The starting design was a 66-residue minibinder with two helices and a short tail, and it had no well-defined predicted position on its target, a DUF4336 domain-containing protein from Alphaproteobacteria.

Target sequence: MFSADPYPPLNVPKPLADDIWIVDGPVVRMRYALGSTLPFSTRMTIVRLSGDRLWVHSPTELTDELTASVSKLGEVAFLVAPNRIHWMSLAAWQRAFPAAVTHAAPGVETNAKEGGFRIDAMLGGSAPDGWAGEIDQVVVPGDILTEVEFFHRGSRTLILTDLIENFEPDHLHGFLAHTLMGLGGVVDPHGSTPRDLRFVFKPKDQVRRAAKMMVDWAPERVILAHGRCYLENATEELKRALAWTGFDRT

Starting design: MTLKEKMKLILKAFDEAYKRAFEVNEEGTSPENRKEITELVGLVFDLLDLYTEVWYLNGGEDDDVY

Modelled complex:
Amino acid sequence: MFSADPYPPLNVPKPLADDIWIVDGPVVRMRYALGSTLPFSTRMTIVRLSGDRLWVHSPTELTDELTASVSKLGEVAFLVAPNRIHWMSLAAWQRAFPAAVTHAAPGVETNAKEGGFRIDAMLGGSAPDGWAGEIDQVVVPGDILTEVEFFHRGSRTLILTDLIENFEPDHLHGFLAHTLMGLGGVVDPHGSTPRDLRFVFKPKDQVRRAAKMMVDWAPERVILAHGRCYLENATEELKRALAWTGFDRT
Amino acid sequence: MTLKEKMKLILKAFDEAYKRAFEVNEEGTSPENRKEITELVGLVFDLLDLYTEVWYLNGGEDDDVY
């Protein structure tokens, strides 16, 4: 069977640094590039902004226990859908936190009817007033998939979604999973942009400039939605993973 | 045949190879099936690379540096 194991414990905030946590969620089926669906483990990032306002990126399945844990960290102010794949829990989070403002990448709106969620603002290349000065951002453009990447200044953490995937071999089950992810270039320690996604990110010059900006931020940590995050040597891992973009060419 | 029509045919072949790899995997992972899965996944990525080349030929990018 093709699957990628989640990262227990699930549905609990895990601190990475001051004011930043990840939450590992369950496996869900996600619609991928070229229309295929795959079972992926899920991961959410929580940043506590000034004024104890919570910024919640790529929300995972919401349980009663997770609601309670998140509420102890601060007030949920922003829900962020970084690409058209990572929206499936938005409606539940909006019901639990009706005052939160939902920001979404281009393309997420095509799922709003199916998902039963609202979009209050679109993500672009500049941080809105709500987190300007605390979180920087850059758009990785595409016609099928656009992804917005984020940099938390306080912890020097780069927050990605599908731009880089880094599946650990021990978490992959079945011969097809190992073969597909291996040839797709997304198996730890050589995780990168999935070979099928490299096709959809365009125009290439804008992708190159976005990659260079992220490398120039010199992150100390890189959070991935799928697989092992880069918590050590993060800038060097980022340079390796994004070399295909040609970011080092001026 | 137009470049757009060629891209559609490549996507069809990609989809068929992709689906077949899943079907073979569900039948079991004998040495024979593993060989077939490996060949099908290889074909999937070859077709993706071909699609990308045809896409660029069809004027899909502003950046011509490759």

Every structure and outcome below was computed, with a model's assessment of the interface standing in for an assay.

## Step 1: V41L

V41L, in the binder's second helix, left the ranking about the same. The longer Leu41 could be placed against the target's helical Leu180 and Leu183, but this hydrophobic contact brought no clear advantage, and valine was kept.

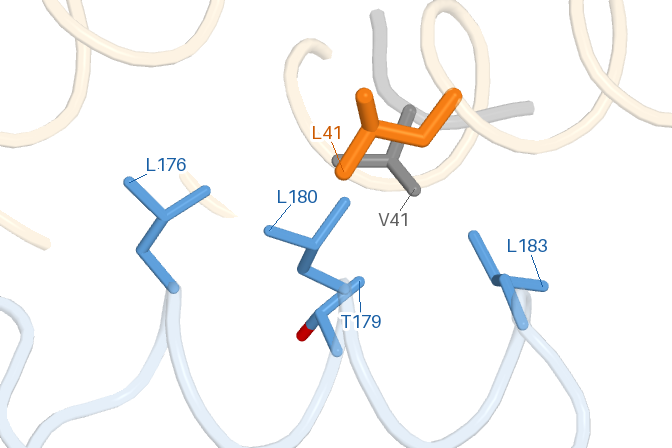
V41L is shown with the old side chain in gray, the new one in orange, and target Leu176, Thr179, Leu180 and Leu183 in blue. Dashes in these pictures mark polar contacts in a single prediction; some don't hold up in repeat predictions, and the text doesn't count them.

## Step 2: Y56Q

Y56Q made little difference to predicted binding. It exchanged an aromatic ring late in the second helix for a polar amide, but neither version docked convincingly, so there were no contacts to compare. Tyrosine stayed.

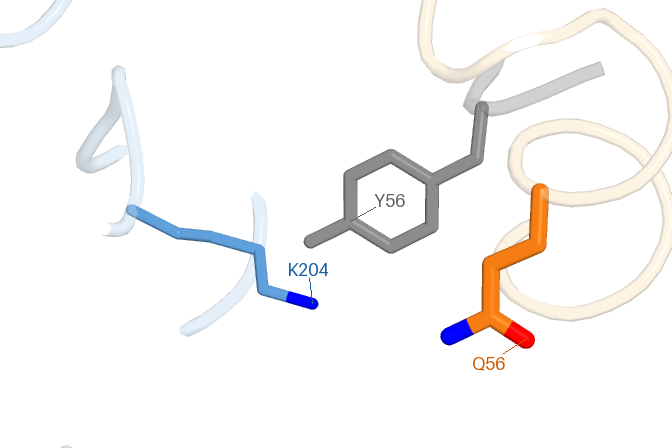
Y56Q is shown with target Lys204.

## Step 3: F45E and L48Y

Together, F45E and L48Y ranked worse. Both made the second helix more polar, perhaps costing it useful hydrophobic surface, although the binder's placement was too uncertain to tell.

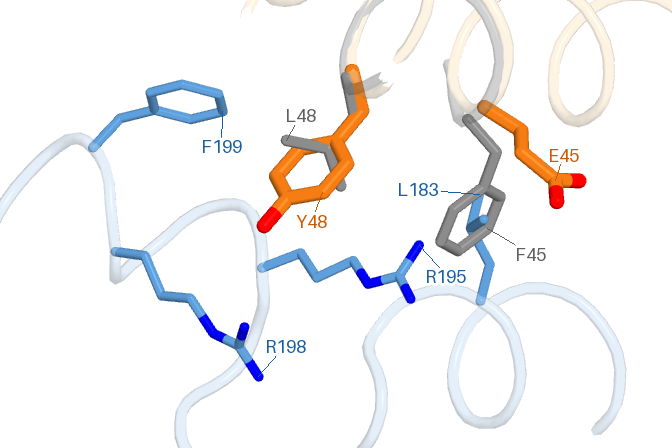
F45E and L48Y appear with target Leu183, Arg195, Arg198 and Phe199, with the old binder laid onto the new pose.

## Step 4: V41M

V41M was predicted to impair binding. Flexible methionine thus fared worse than branched leucine at the same site, and no reliable pose was available to explain why.

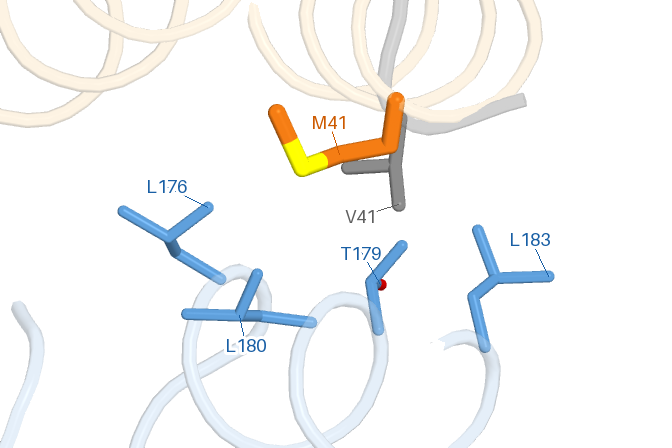
V41M is shown with target Leu176, Thr179, Leu180 and Leu183.

## Step 5: L11K

With L11K, in the first helix, the modelled interface improved greatly. The binder now took a definite position, with its Lys11 against Leu34 in a target loop. Lysine can pack through its hydrocarbon stem while leaving its charge in water, which may suit this site, though that contact alone hardly explains so large a gain. This variant became the parent sequence.

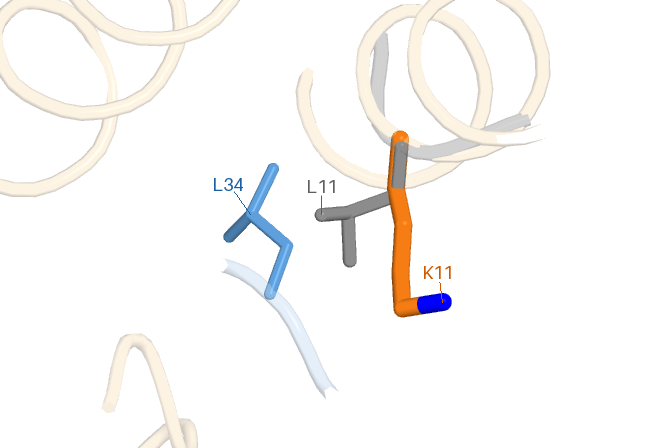
L11K appears with target Leu34, with the old binder laid onto the new pose.

## Step 6: F14Y and Y66F

The variant carrying F14Y and Y66F was predicted to bind worse. In the first helix, Tyr14 kept phenylalanine's contact with target Leu34 but lost Ala33. At the binder's tip, Tyr66 had nestled among target Tyr32, Ala33, Ile85, Ile144 and Leu197, hydrogen bonding to Asp196 and, through its backbone, to Arg31. Phe66 retained only the Ile144 contact. Binder Tyr18 also lost its contacts with target Tyr32 and Thr37. Neither change could be blamed alone.

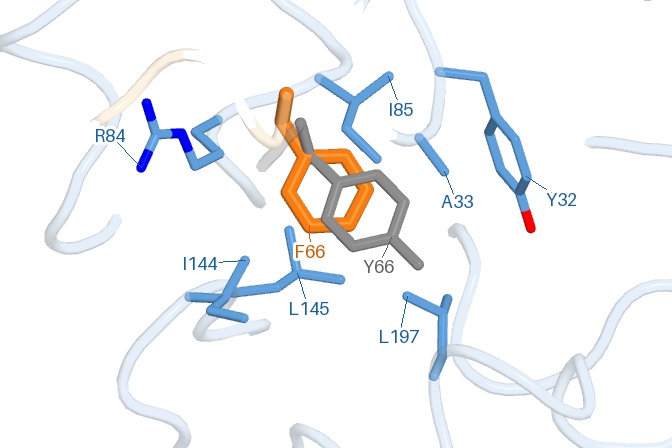
Y66F is shown with target Tyr32, Ala33, Ile85, Ile144 and Leu197.

## Step 7: Y66I

Y66I ranked level with the parent sequence and was not kept. Ile66 gave up tyrosine's hydrogen bonds but packed against target Ile85, Ile144 and Leu145, while binder Glu26 reached target Met1. Those bonds therefore seemed dispensable when other packing compensated.

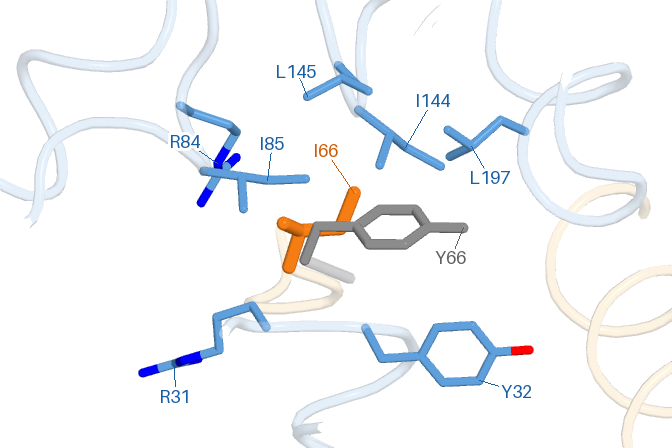
Y66I is shown with target Tyr32, Ile85, Ile144, Leu145 and Leu197.

## Step 8: G42E

G42E was predicted to improve binding. Gly42, in the second helix, had only grazed target Leu183, whereas Glu42 rested against it and formed a salt bridge with target Arg195. Binder Asp49 lost its own bridge to that arginine, so the gain may reflect added packing, a better-placed charge or glutamate's greater helix propensity. The change was carried forward.

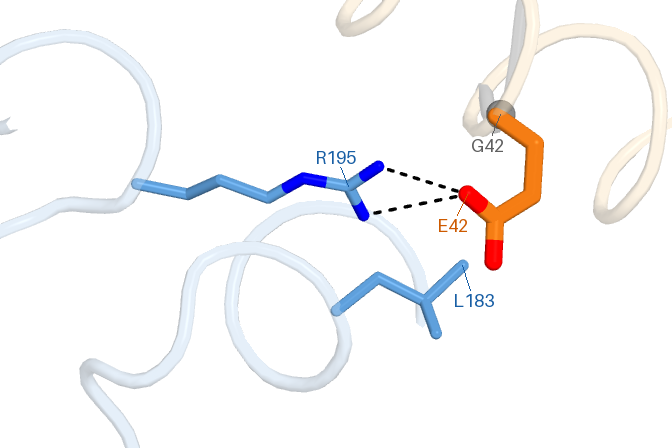
G42E is shown with target Leu183 and Arg195.

## Step 9: R34P and T52E

After R34P and T52E, both in the second helix, the modelled interface deteriorated sharply. Binder Pro34 preserved arginine's contact with target Phe175. Thr52 had touched target Ile144 and Phe199, but Glu52 touched only the latter. The binder shifted, and its Phe14 left target Ala33 and Leu34. Either a charge beside hydrophobic residues or proline's backbone constraint could have been responsible.

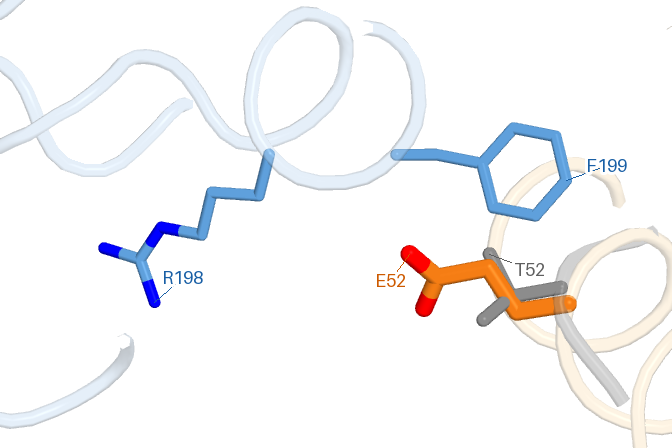
T52E appears with target Arg198 and Phe199, with the old binder laid onto the new pose.

## Step 10: F14E

F14E made the design far less likely to bind, by the model. The ring had covered target Ala33, Leu34 and Ser36, while glutamate scarcely reached Leu34. The pose moved, separating binder Tyr18 from target Tyr32 and Thr37. This largely nonpolar patch appeared to suit a broad ring much better than a carboxylate.

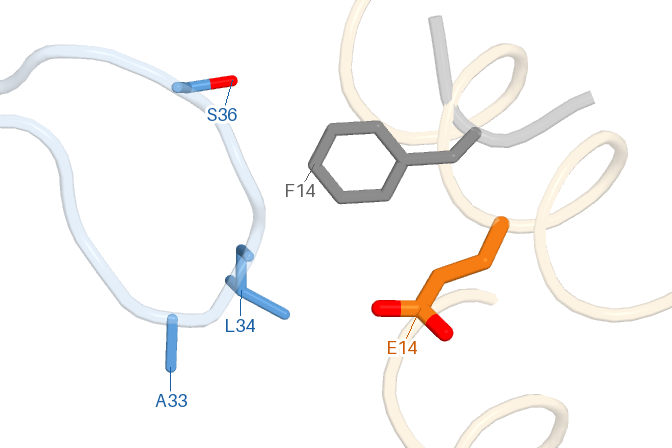
F14E is shown with target Ala33, Leu34 and Ser36.

## Step 11: A21W and Y51V

Combining A21W with Y51V ranked far worse. Ala21, in the first helix, had lightly touched target Leu176, and Tyr51, in the second, had lain against target Leu34. The variant could no longer be placed reliably. Crowding by tryptophan and lost reach from valine were both plausible causes.

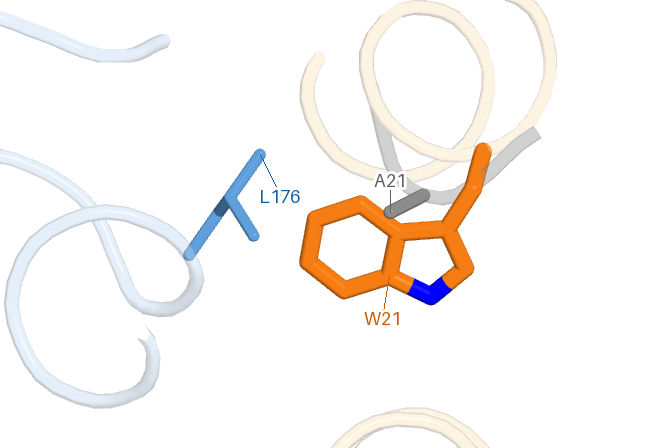
A21W appears with target Leu176, with the variant laid onto the earlier pose.

## Step 12: E26L and Y51R

E26L and Y51R together were predicted to impair binding severely. Glu26, in the first helix, had merely brushed target Met1, and the variant had no settled pose. Replacing binder Tyr51, which packed against target Leu34, was common to this step and the previous one. That suggested a role for its ring, but the position was never changed alone.

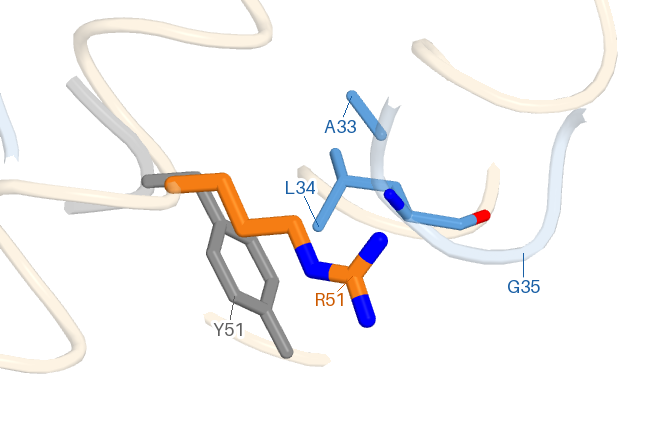
Y51R appears with target Ala33, Leu34 and Gly35, with the variant laid onto the earlier pose.

## Step 13: F45A

The modelled interface deteriorated with F45A. From the middle of the second helix, Phe45 had spanned target Leu180, Leu183, Gly184, Arg195 and Asp196. Ala45 offered only a backbone hydrogen bond to Arg195. Binder Asp49 regained its salt bridge to that arginine, but this apparently could not replace the ring's packing between target helices.

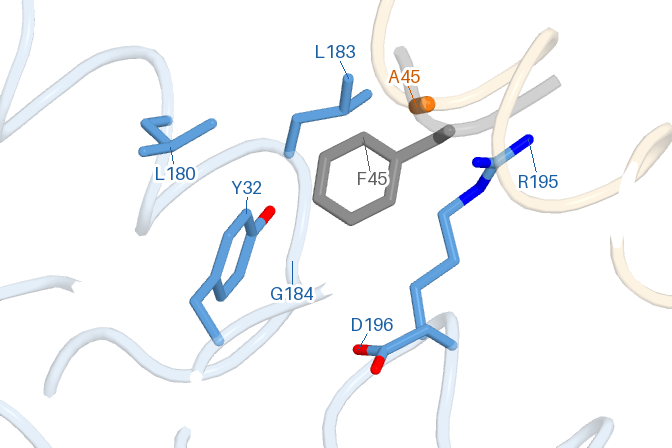
F45A is shown with target Leu180, Leu183, Gly184, Arg195 and Asp196.

## Step 14: W55D

W55D was predicted to bind far worse. Trp55, late in the second helix, had covered Asp143 and Ile144 in a target loop. Asp55 hardly met Ile144, and binder Thr52 lost contact with it too. The change probably both removed packing surface and brought like charges close together.

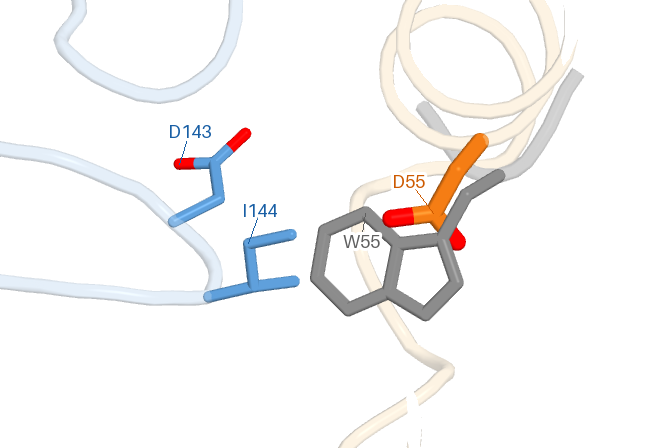
W55D is shown with target Asp143 and Ile144.

## Step 15: N25M and T29F

The pair N25M and T29F ranked far worse. Asn25, in the first helix, had packed against target Leu176 and hydrogen bonded to its backbone and that of Met1. Thr29, in the binder's connecting loop, had touched target Phe175. The variant's position became uncertain, possibly because methionine could not replace those bonds or because phenylalanine was too bulky.

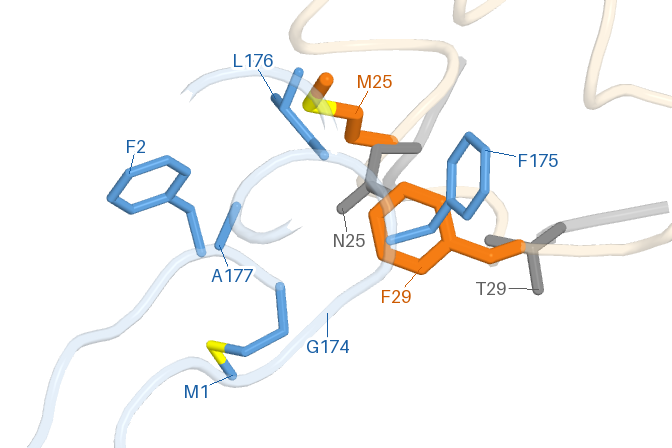
N25M and T29F appear with target Met1, Phe2, Phe175 and Leu176, with the variant laid onto the earlier pose.

## Step 16: F14Y and Y18F

F14Y with Y18F made binding more likely, by the model. Binder Tyr14 still packed against target Ala33 and Leu34, adding hydrogen bonds to the Ala33 backbone and Ser36. A turn along the helix, Phe18 gave up tyrosine's bond to the target's Thr37 backbone, kept its contacts with Tyr32 and Ser36, and reached Leu180. Binder Tyr56 lost a bond to the target's Val200 backbone.

Relocating the hydroxyl seemed to match each ring to its surroundings. F14Y had also been part of the poorer variant in step 6, so the credit belonged to the pair, and both changes entered the parent sequence.

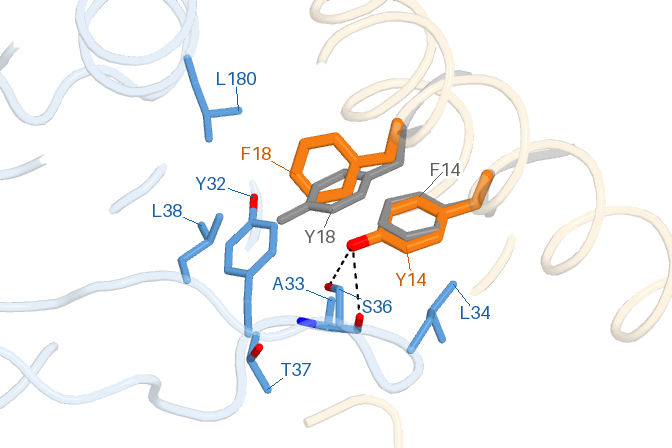
F14Y and Y18F are shown with target Tyr32, Ala33, Leu34, Ser36, Thr37 and Leu180.

## Step 17: N25L and Y66W

With N25L and Y66W, the design was predicted to bind much worse. Binder Leu25 lost asparagine's bond to the target's Leu176 backbone and most of its packing there. Trp66 left tyrosine's pocket for target Phe199, and the binder shifted, its Tyr14 losing target Ala33. Tryptophan may have been too large for the pocket, though the missing asparagine could also have mattered.

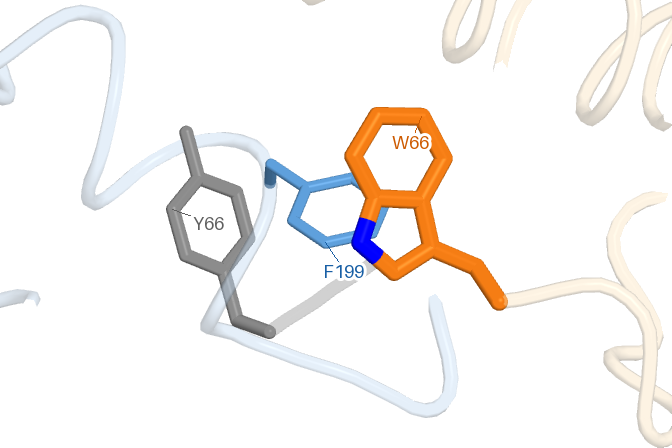
Y66W appears with target Phe199, with the old binder laid onto the new pose.

## Step 18: V65I

V65I, in the tail, left predicted binding essentially unchanged and was not adopted. Ile65 preserved the backbone-to-backbone hydrogen bond with target Leu34 and the contact with Ile144. It added packing against Leu34, while binder Phe45 lost contact with target Asp196. Either branched side chain seemed adequate.

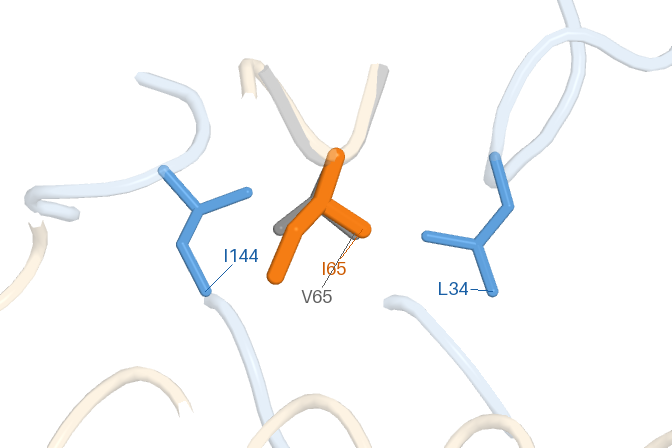
V65I is shown with target Leu34 and Ile144.

## The resulting design

The best design carried L11K, F14Y, Y18F and G42E. It ranked far better than the start and had a confidently predicted interface.

Final sequence: MTLKEKMKLIKKAYDEAFKRAFEVNEEGTSPENRKEITELVELVFDLLDLYTEVWYLNGGEDDDVY

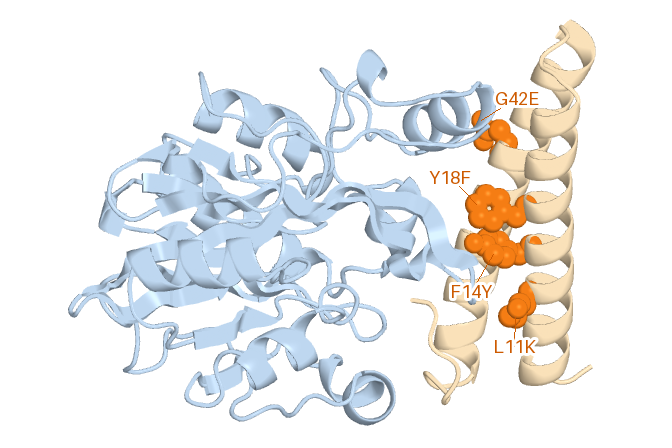
The final complex is shown with the target in pale blue, the binder in pale orange, and side chains that differ from the start as orange spheres.

## What the predictions favored

The predictions favored a binder that surrounded the target's Tyr32 to Ser36 segment, with lysine at binder position 11, aromatic rings at 14 and 18 (best as tyrosine and phenylalanine together) and probably tyrosine at 51. Along the second helix, they favored glutamate at 42 beside target Arg195, phenylalanine at 45 against target Leu180 and Leu183, and tryptophan at 55 over target Asp143 and Ile144. The tail accepted valine or isoleucine at 65 and tyrosine or isoleucine at 66.

The clearest things to avoid were acidic replacements for the binder's rings at 14 and 55, and trimming position 45 to alanine. Paired changes argued more tentatively for keeping 21 small, 25 able to hydrogen bond to the target backbone, 52 uncharged and 66 no larger than tyrosine.